A nanobody against a fascin-like protein from Fusarium oxysporum

The starting design is a nanobody that lies against several strands and a loop of its target, a fascin-like domain-containing protein from Fusarium oxysporum. The structures and binding effects described here are a computer model's best guesses, and none has been measured.

Target sequence: MLALATLGKYVASAANGGHLSASGTSANDAYAFSSVYVPNAGTLQLARSNQYVTADQSGASALSATRATASTWERFIIRQKIGESQGVYSIKAASNGKYVRVGGDGALVNDGAVENDATGFRFVKA

Starting nanobody: QVQLQESGGGLEQPGGSLRLSCATSGVTVSNNEVGWYRQAPGKQRELVATFTEDGKIKYADFVEGRFTISRDNAKNTVYLQMNGLRPEDTAVYYCHAFAYNEEIGIFVEYWGQGTQVTVSS

Co-folded model of the target and the binder:
């Protein structure tokens, strides 16, 4: 099980309860994920619901863990972010080639055009 | 820590041969997608050949039977035998993997630093 960490926070639900956001102040606040293989990509499955993280509306909506099965919008490519410390990863939606970043309100949004736009994430055992 | 290290690039004549190697550590080549991409100047990076997760092999159409991918699971190494080289094969060749990183527990994309292949015209 994994927590996602960035910007001194953990990924959890947004304050309004709908989307993933960089909002958790401790590991106890963090959502726990598992990484599940799909061909040519990976997925992130939320442990509490067994639902997959999705790049909903091709990046028009913030990320959420709301899909029962992994299809096109649930495929992510995760790699060491170029120019960052070891263990800092970018996350890119395979469906549209755009990177995940943390928006001004803390929500995870899938609108980064290039890797330099991406927020760097660390993956921590939960 | 995962590392992909390419070697075996160089300068060759048309019709010649090269054998590229990708030594991996931190990733098991037998159970993951591991293979080769290339990027020529001014062009997008493109697949050349790869092992898929189930052990099958996929080649790009332009390979036309000239290249053969193979692996040595005991050495954790993937190879690209390149025969019948043409000037248009000139590119940087990158080892690529999509694999489970056991240290952090996620599936991650990895790239090597690349090895230059130059085929004179």

Residues are numbered sequentially along each chain, without an antibody scheme. Most contacts come from CDR3, the third binding loop. Its Phe98 rests on target Tyr37 and residues 40 to 42, while Phe107 lies along target residues 35 to 37. Ile104, Ile106 and Val108 cover a largely nonpolar patch that includes target Leu2, Ile78, Tyr89 and Phe123, and Glu109 pairs with target Arg79. Glu33 in CDR1 and Glu53 in CDR2 both meet target Tyr37. Each round alters the best nanobody so far, called the parent, and is judged against it.

In round 1, with p.Ile106Val in place, predicted binding stays level. Valine keeps the branched shape of isoleucine but is one carbon shorter. It loses target Leu2 and retains Ser35, Ile78 and Phe123, while binder Val108 picks up target Ile78. The extra carbon seems dispensable, and the starting design remains the parent.

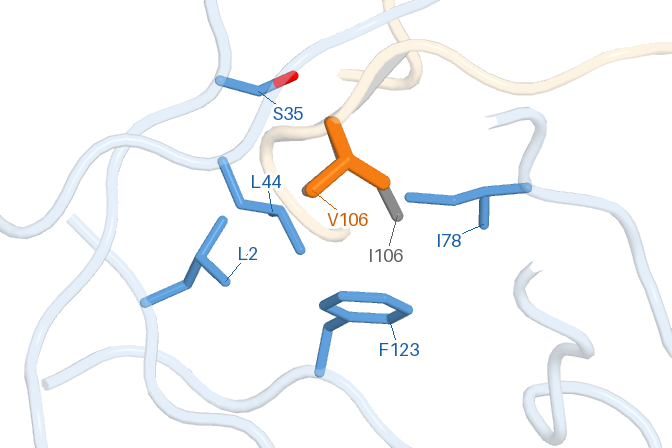
The p.Ile106Val substitution near target Leu2, Ser35, Ile78 and Phe123, with the old side chain in gray, the new one in orange and target residues in blue. Each close-up shows one of several predicted models, with close polar atoms joined by dashes; the text goes by what most predictions agree on, which may be fewer bonds.

Round 2 combines p.Tyr100Arg and p.Phe107Val, which together are predicted to help binding. Tyr100 has no lasting contact, whereas the long, flexible arginine donates a hydrogen bond to the backbone of target Ser35. Val107 keeps its own backbone bond to that serine and still touches target Tyr37, trading packing on Ser35 and Val36 for Gly42. Binder Glu33 also gains a hydrogen bond to target Asn40. Either substitution could account for the improvement, and both enter the parent.

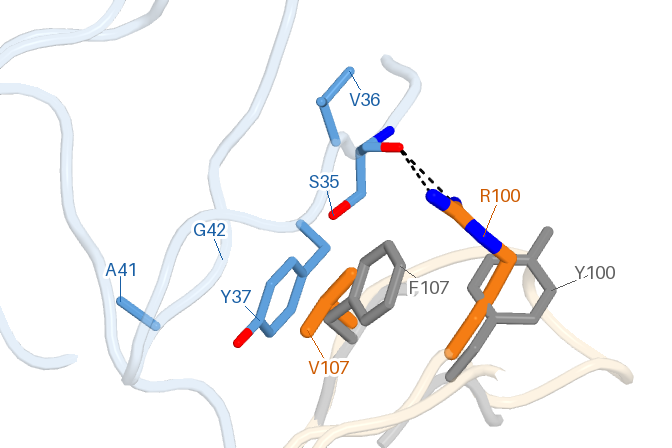
The p.Tyr100Arg and p.Phe107Val substitutions near target Ser35, Tyr37 and Gly42.

In round 3, the modelled interaction between the target and the p.Gly105Thr, p.Val108Pro variant suffers badly. Gly105 only grazes target Leu2 and Ser35, and Val108 rests on target Tyr89, but the variant cannot be placed with confidence. Replacing glycine and introducing proline both restrict the backbone, so CDR3 may no longer take the shape it needs. Neither is kept.

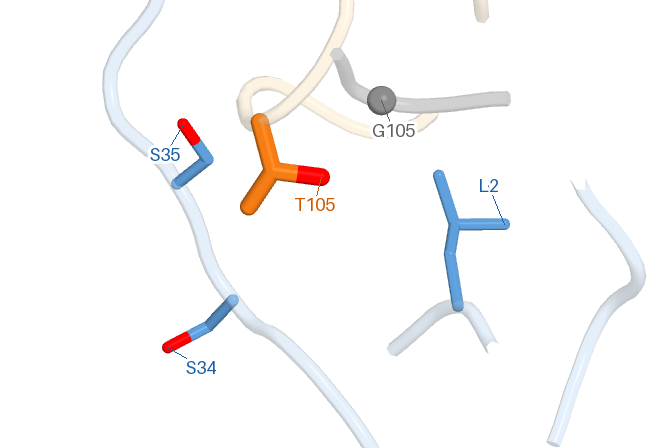
The p.Gly105Thr substitution near target Leu2, Ser34 and Ser35.

With p.Val108Tyr and p.Glu109Trp in round 4, the binder's predicted hold on the target loosens sharply. In the parent, Glu109 touches target Ile77, bonds backbone to backbone with Ile78 and forms a salt bridge with Arg79. Tryptophan cannot supply that charge, and two adjacent aromatic rings may crowd the site. No reliable pose emerges to distinguish these explanations, and the parent stands.

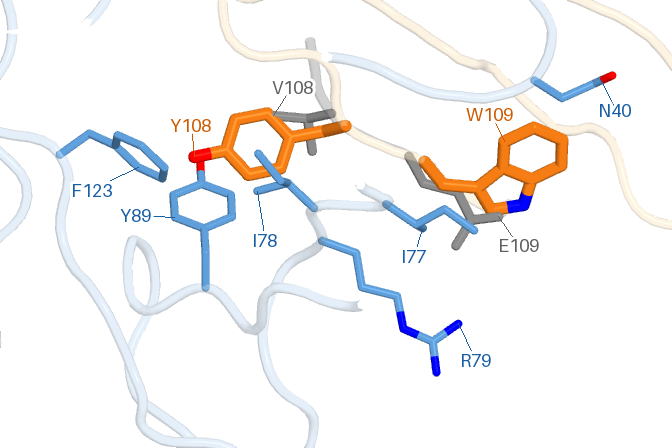
The p.Val108Tyr and p.Glu109Trp variant laid onto the parent's pose, near target Ile78, Arg79 and Tyr89.

Round 5 introduces p.Thr52Phe in CDR2, and predicted binding rises. Threonine merely brushes target Tyr37, whereas phenylalanine reaches target Pro39, whose nonpolar ring suits a greasy partner. Binder Glu53 also gains a backbone hydrogen bond to target Tyr37. The larger hydrophobic side chain probably seats CDR2 more firmly, and Phe52 joins the parent.

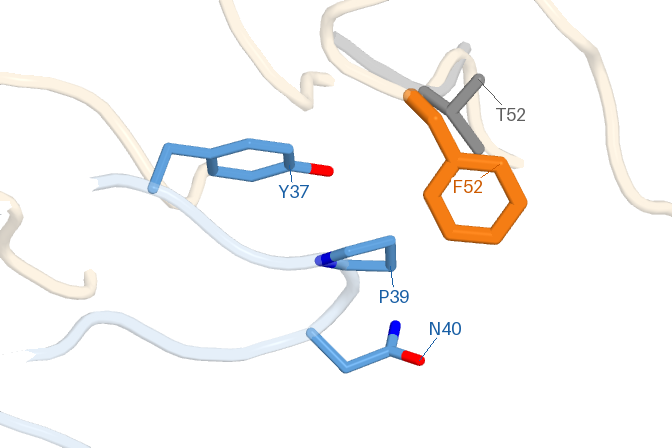
The p.Thr52Phe substitution near target Tyr37 and Pro39.

In round 6, p.Glu33Leu with p.Val107Ala is predicted to hinder binding severely. Leucine cannot reproduce the hydrogen bonds from Glu33 to target Tyr37 and Asn40, and alanine offers less surface than valine to target Tyr37 and Gly42. Weakening both contacts with this tyrosine may be why the variant finds no dependable pose. The pair is discarded.

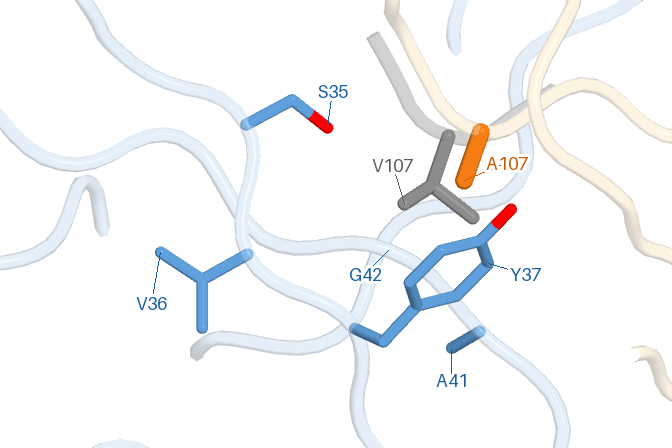
The p.Val107Ala substitution near target Ser35, Tyr37 and Gly42.

Round 7 brings p.Phe98Ser and p.Arg100Pro, and the computed interaction suffers greatly. The parent's Phe98 lies against target Asn40, Ala41 and Ile77, and Arg100 bonds to the backbone of target Ser35. The variant shifts to a different pose, with Ser98 just skimming target Gln86 and Arg122 and Pro100 making no stable contact. Losing a nonpolar anchor and a hydrogen bond together plausibly dislodges it, and the parent is retained.

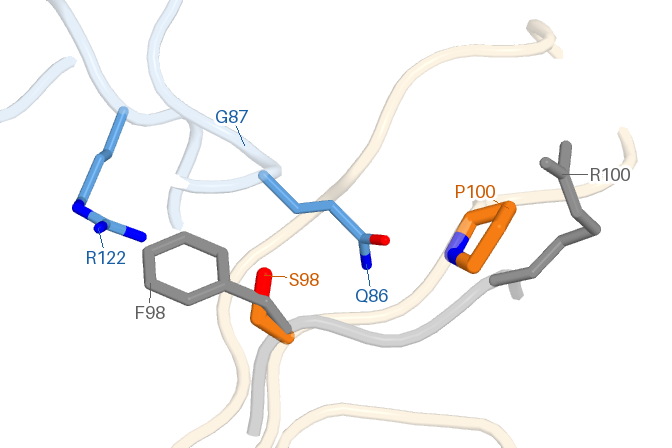
The p.Phe98Ser and p.Arg100Pro substitutions near target Gln86 and Arg122, with the parent laid onto the new pose.

With p.Phe52Met and p.Ile106Phe in round 8, the modelled hold loosens. Met52 still meets target Pro39. Phe106 keeps the isoleucine's contacts and spreads onto target Phe33, Ser34 and Leu44, while binder Ile104 gains target Leu2. Broader contact evidently need not mean a better fit. The ring may be too bulky here, although methionine could share the blame, and both are dropped.

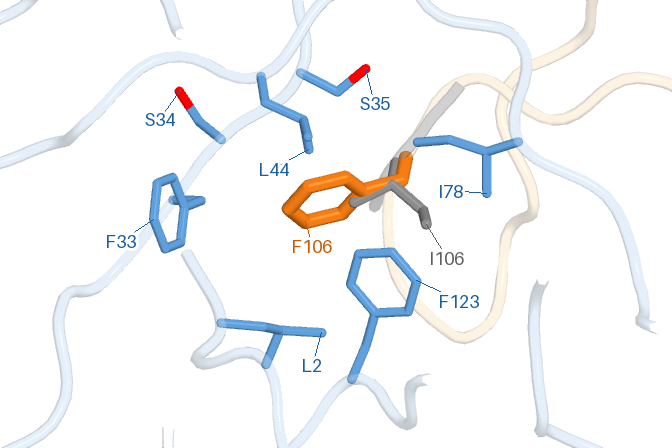
The p.Ile106Phe substitution near target Leu2, Phe33, Leu44 and Phe123.

In round 9, with p.Ile106Val and p.Val108Ile in place, predicted binding rises. Position 106 still touches target Leu2, Ser35 and Phe123, and position 108 still touches target Ile78 and Tyr89. Moving one carbon between the two may fill this nonpolar patch more evenly. The neutral result of round 1 points toward Ile108 or the combination, though that test used an earlier parent. Both are carried forward.

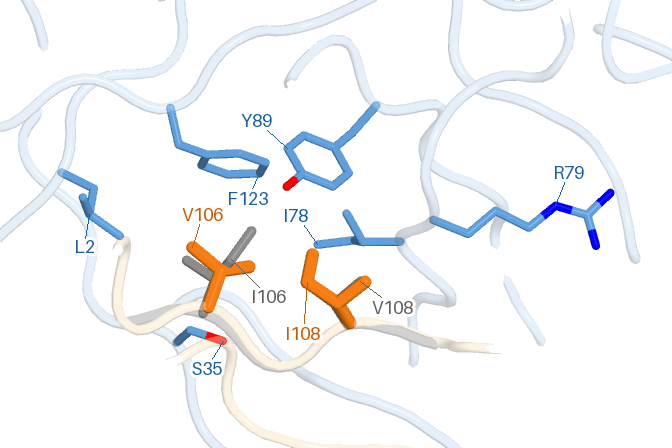
The p.Ile106Val and p.Val108Ile substitutions near target Leu2, Ile78, Tyr89 and Phe123.

Round 10 pairs p.Phe98Trp with p.Arg100Phe, which are expected to hinder binding greatly. Trp98 adds target Tyr37 to the contacts of phenylalanine, and binder Val107 gains packing on target Ser35 and Val36. Phe100, however, hardly reaches target Ser35, and its ring cannot donate arginine's hydrogen bond. That loss, perhaps with crowding by tryptophan, seems to outweigh the added packing. The parent stays.

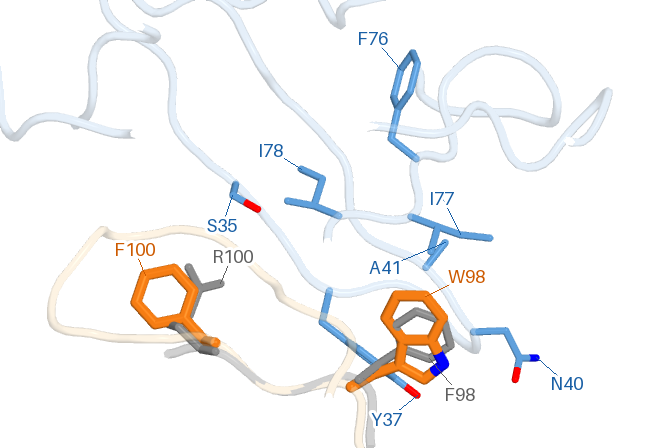
The p.Phe98Trp and p.Arg100Phe substitutions near target Ser35, Tyr37, Asn40 and Ile77.

In round 11, the predicted interaction with the p.Asn101Phe, p.Glu109Ser variant suffers heavily. Asn101 has only a glancing contact with target Tyr89, whereas Glu109 supplies the salt bridge to target Arg79, which uncharged serine cannot make. As in round 4, a variant lacking this glutamate has no trustworthy pose. The charge probably matters, though a second substitution clouds both cases. Neither change is adopted.

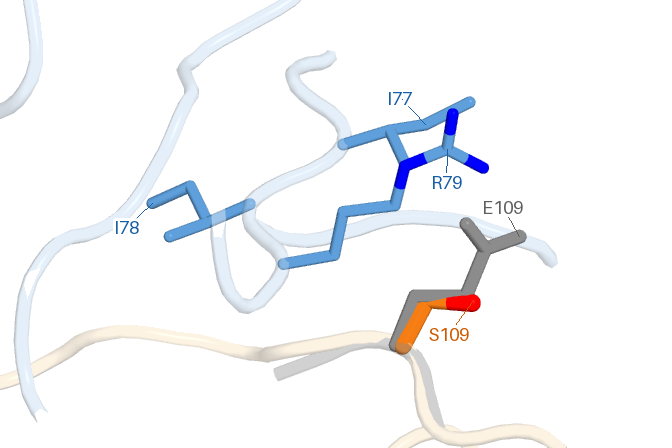
The p.Glu109Ser substitution near target Ile77, Ile78 and Arg79, with the variant laid onto the parent's pose.

With p.Val106Leu in round 12, the computed hold loosens. Leucine keeps target Ser35 and Phe123 but leaves Leu2 for Ser34 and Leu44, and binder Phe98 and Glu109 add packing on target Tyr37 and Arg79, respectively. Valine and isoleucine branch next to the backbone, while leucine, like phenylalanine, branches farther out. The site appears to prefer the former shape, and Val106 remains.

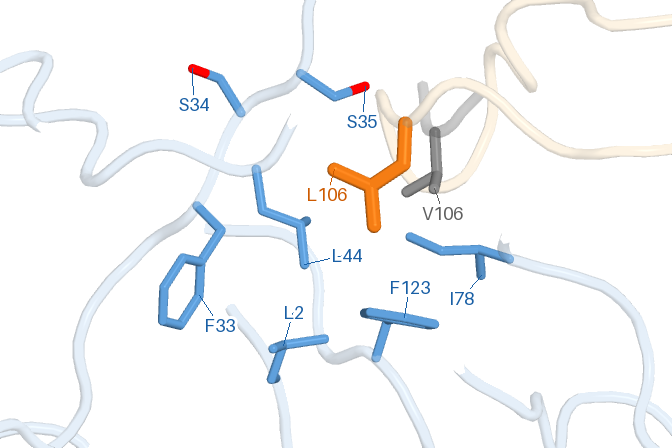
The p.Val106Leu substitution near target Leu2, Ser34, Leu44 and Phe123.

Round 13 introduces p.Glu33Asp and p.Val107Ile, and predicted binding falls. Asp33 keeps the hydrogen bonds to target Tyr37 and the Asn40 backbone, and Ile107 keeps valine's contacts with target Ser35, Tyr37 and Gly42. With the same partners on both sides, the contacts do not explain the decline. The parent is unchanged.

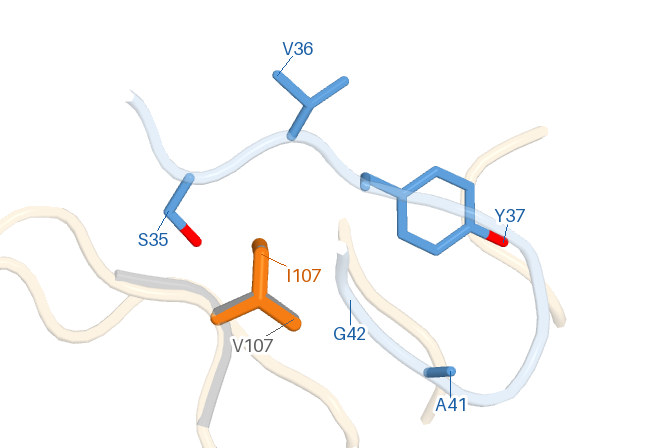
The p.Val107Ile substitution near target Ser35, Tyr37 and Gly42.

In round 14, p.Phe98Trp with p.Gly105Asp is predicted to hinder binding. Trp98 again adds target Tyr37, while Asp105, like glycine, scarcely meets target Leu2 and Ser35. Tryptophan's bulk or the loss of glycine's flexibility could be responsible. The drop is smaller than in round 10, consistent with a benefit from keeping Arg100, but the pair is set aside.

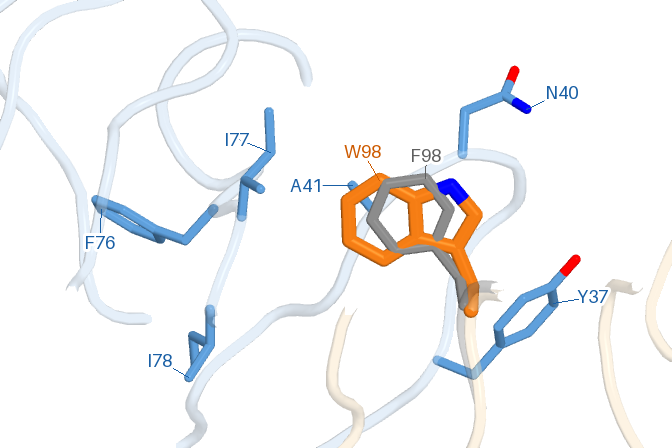
The p.Phe98Trp substitution near target Tyr37, Asn40, Ala41 and Ile77.

Round 15 tests p.Glu33Asp alone, and the modelled interaction suffers severely. Aspartate preserves the charge and the contacts with target Tyr37 and Asn40, so the cause is not visible, though a shorter side chain may have to strain to make the same bonds. The milder loss in round 13 suggests that Ile107 partly compensates there. Glu33 is retained.

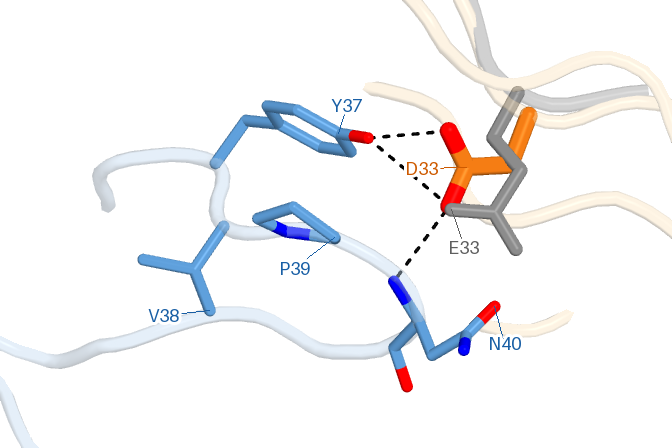
The p.Glu33Asp substitution near target Tyr37, Pro39 and Asn40.

With p.Phe52Leu in round 16, the predicted hold is essentially unchanged. Leucine rests on target Pro39 just as phenylalanine does, suggesting that this contact needs nonpolar bulk but no aromatic ring. The parent keeps Phe52.

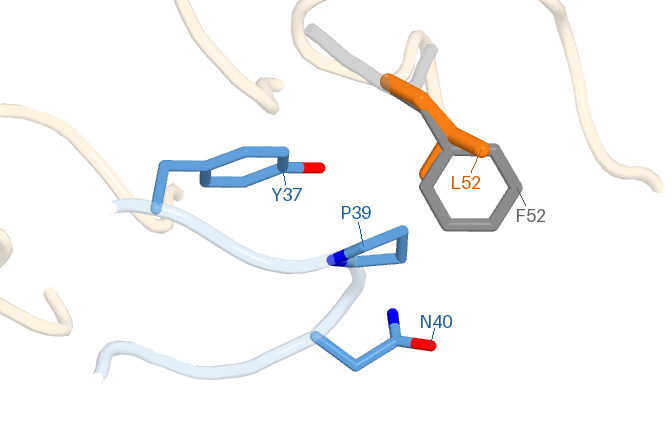
The p.Phe52Leu substitution near target Tyr37 and Pro39.

In round 17, with p.Phe98Ile in place, computed binding stays about level. Isoleucine keeps target Asn40 and Ala41 and exchanges Ile77 for Tyr37. One nonpolar contact apparently makes up for the other, and Phe98 stays in the parent.

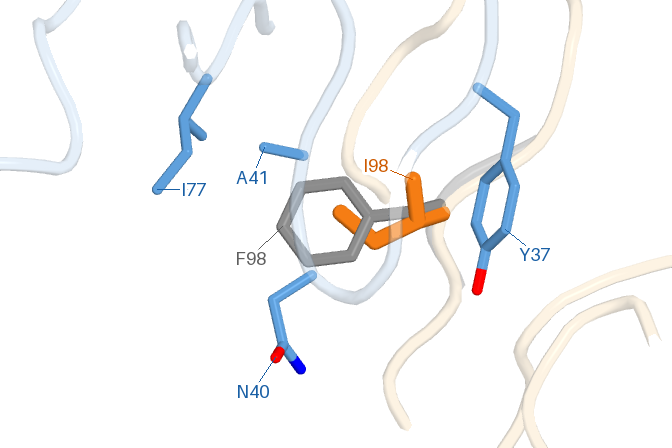
The p.Phe98Ile substitution near target Tyr37, Asn40, Ala41 and Ile77.

Round 18 combines p.Arg100Ser and p.Val107Phe, which are predicted to hinder binding strongly. Ser100 loses the hydrogen bond to target Ser35, presumably because it is too short. Phe107 keeps its backbone bond and returns to packing along target residues 35 to 37, giving up Gly42. This largely undoes round 2, again without separating the two positions, and the variant is discarded.

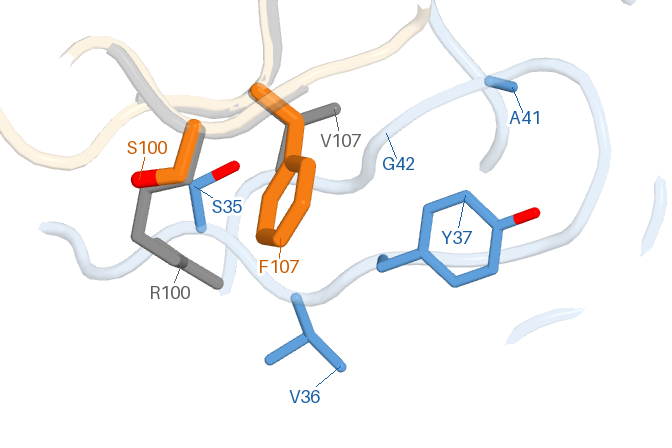
The p.Arg100Ser and p.Val107Phe substitutions near target Ser35, Val36, Tyr37 and Gly42.

The best design overall comes from round 9 and carries p.Thr52Phe, p.Tyr100Arg, p.Ile106Val, p.Phe107Val and p.Val108Ile. Its interface is modelled with confidence, and it is predicted to bind far better than the starting design.

Final nanobody: QVQLQESGGGLEQPGGSLRLSCATSGVTVSNNEVGWYRQAPGKQRELVATFFEDGKIKYADFVEGRFTISRDNAKNTVYLQMNGLRPEDTAVYYCHAFARNEEIGVVIEYWGQGTQVTVSS

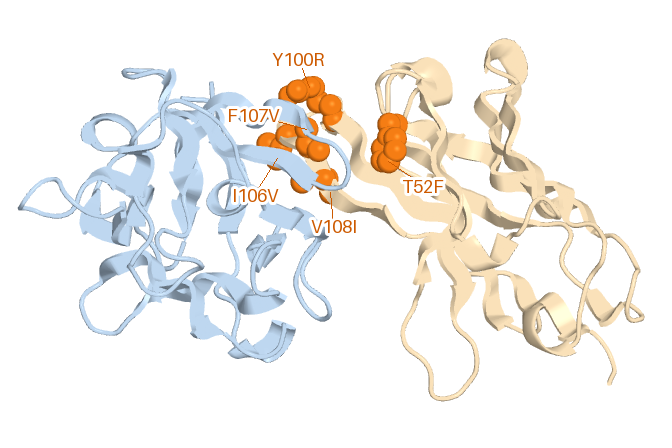
The whole final complex, with the target in pale blue, the binder in pale orange and the side chains that differ from the start as orange spheres.

For this target, the predictions favor polar anchors with enough reach: Glu33 for target Tyr37 and Asn40, Arg100 for the backbone of target Ser35, and Glu109 for target Arg79. Only Glu33 is tested alone, and even aspartate is a poor replacement. Backbone hydrogen bonds from binder positions 53, 107 and 109 to target Tyr37, Ser35 and Ile78, respectively, complete the polar framework.

Between these anchors, the predictions favor nonpolar side chains of suitable size and shape. Phenylalanine or leucine at 52 covers target Pro39, and phenylalanine or isoleucine at 98 lies against target Asn40 and Ala41. Valine or isoleucine suits 106, while Ile104, Val107 and Ile108 complete the packing in the best design. They disfavor leucine at 106 and, on the weaker evidence of paired substitutions, removing Arg100 or Glu109, replacing Gly105, putting proline in CDR3, or placing tryptophan at 98 or aromatic rings at 106 to 108. Touching more of the target does not by itself improve predicted binding.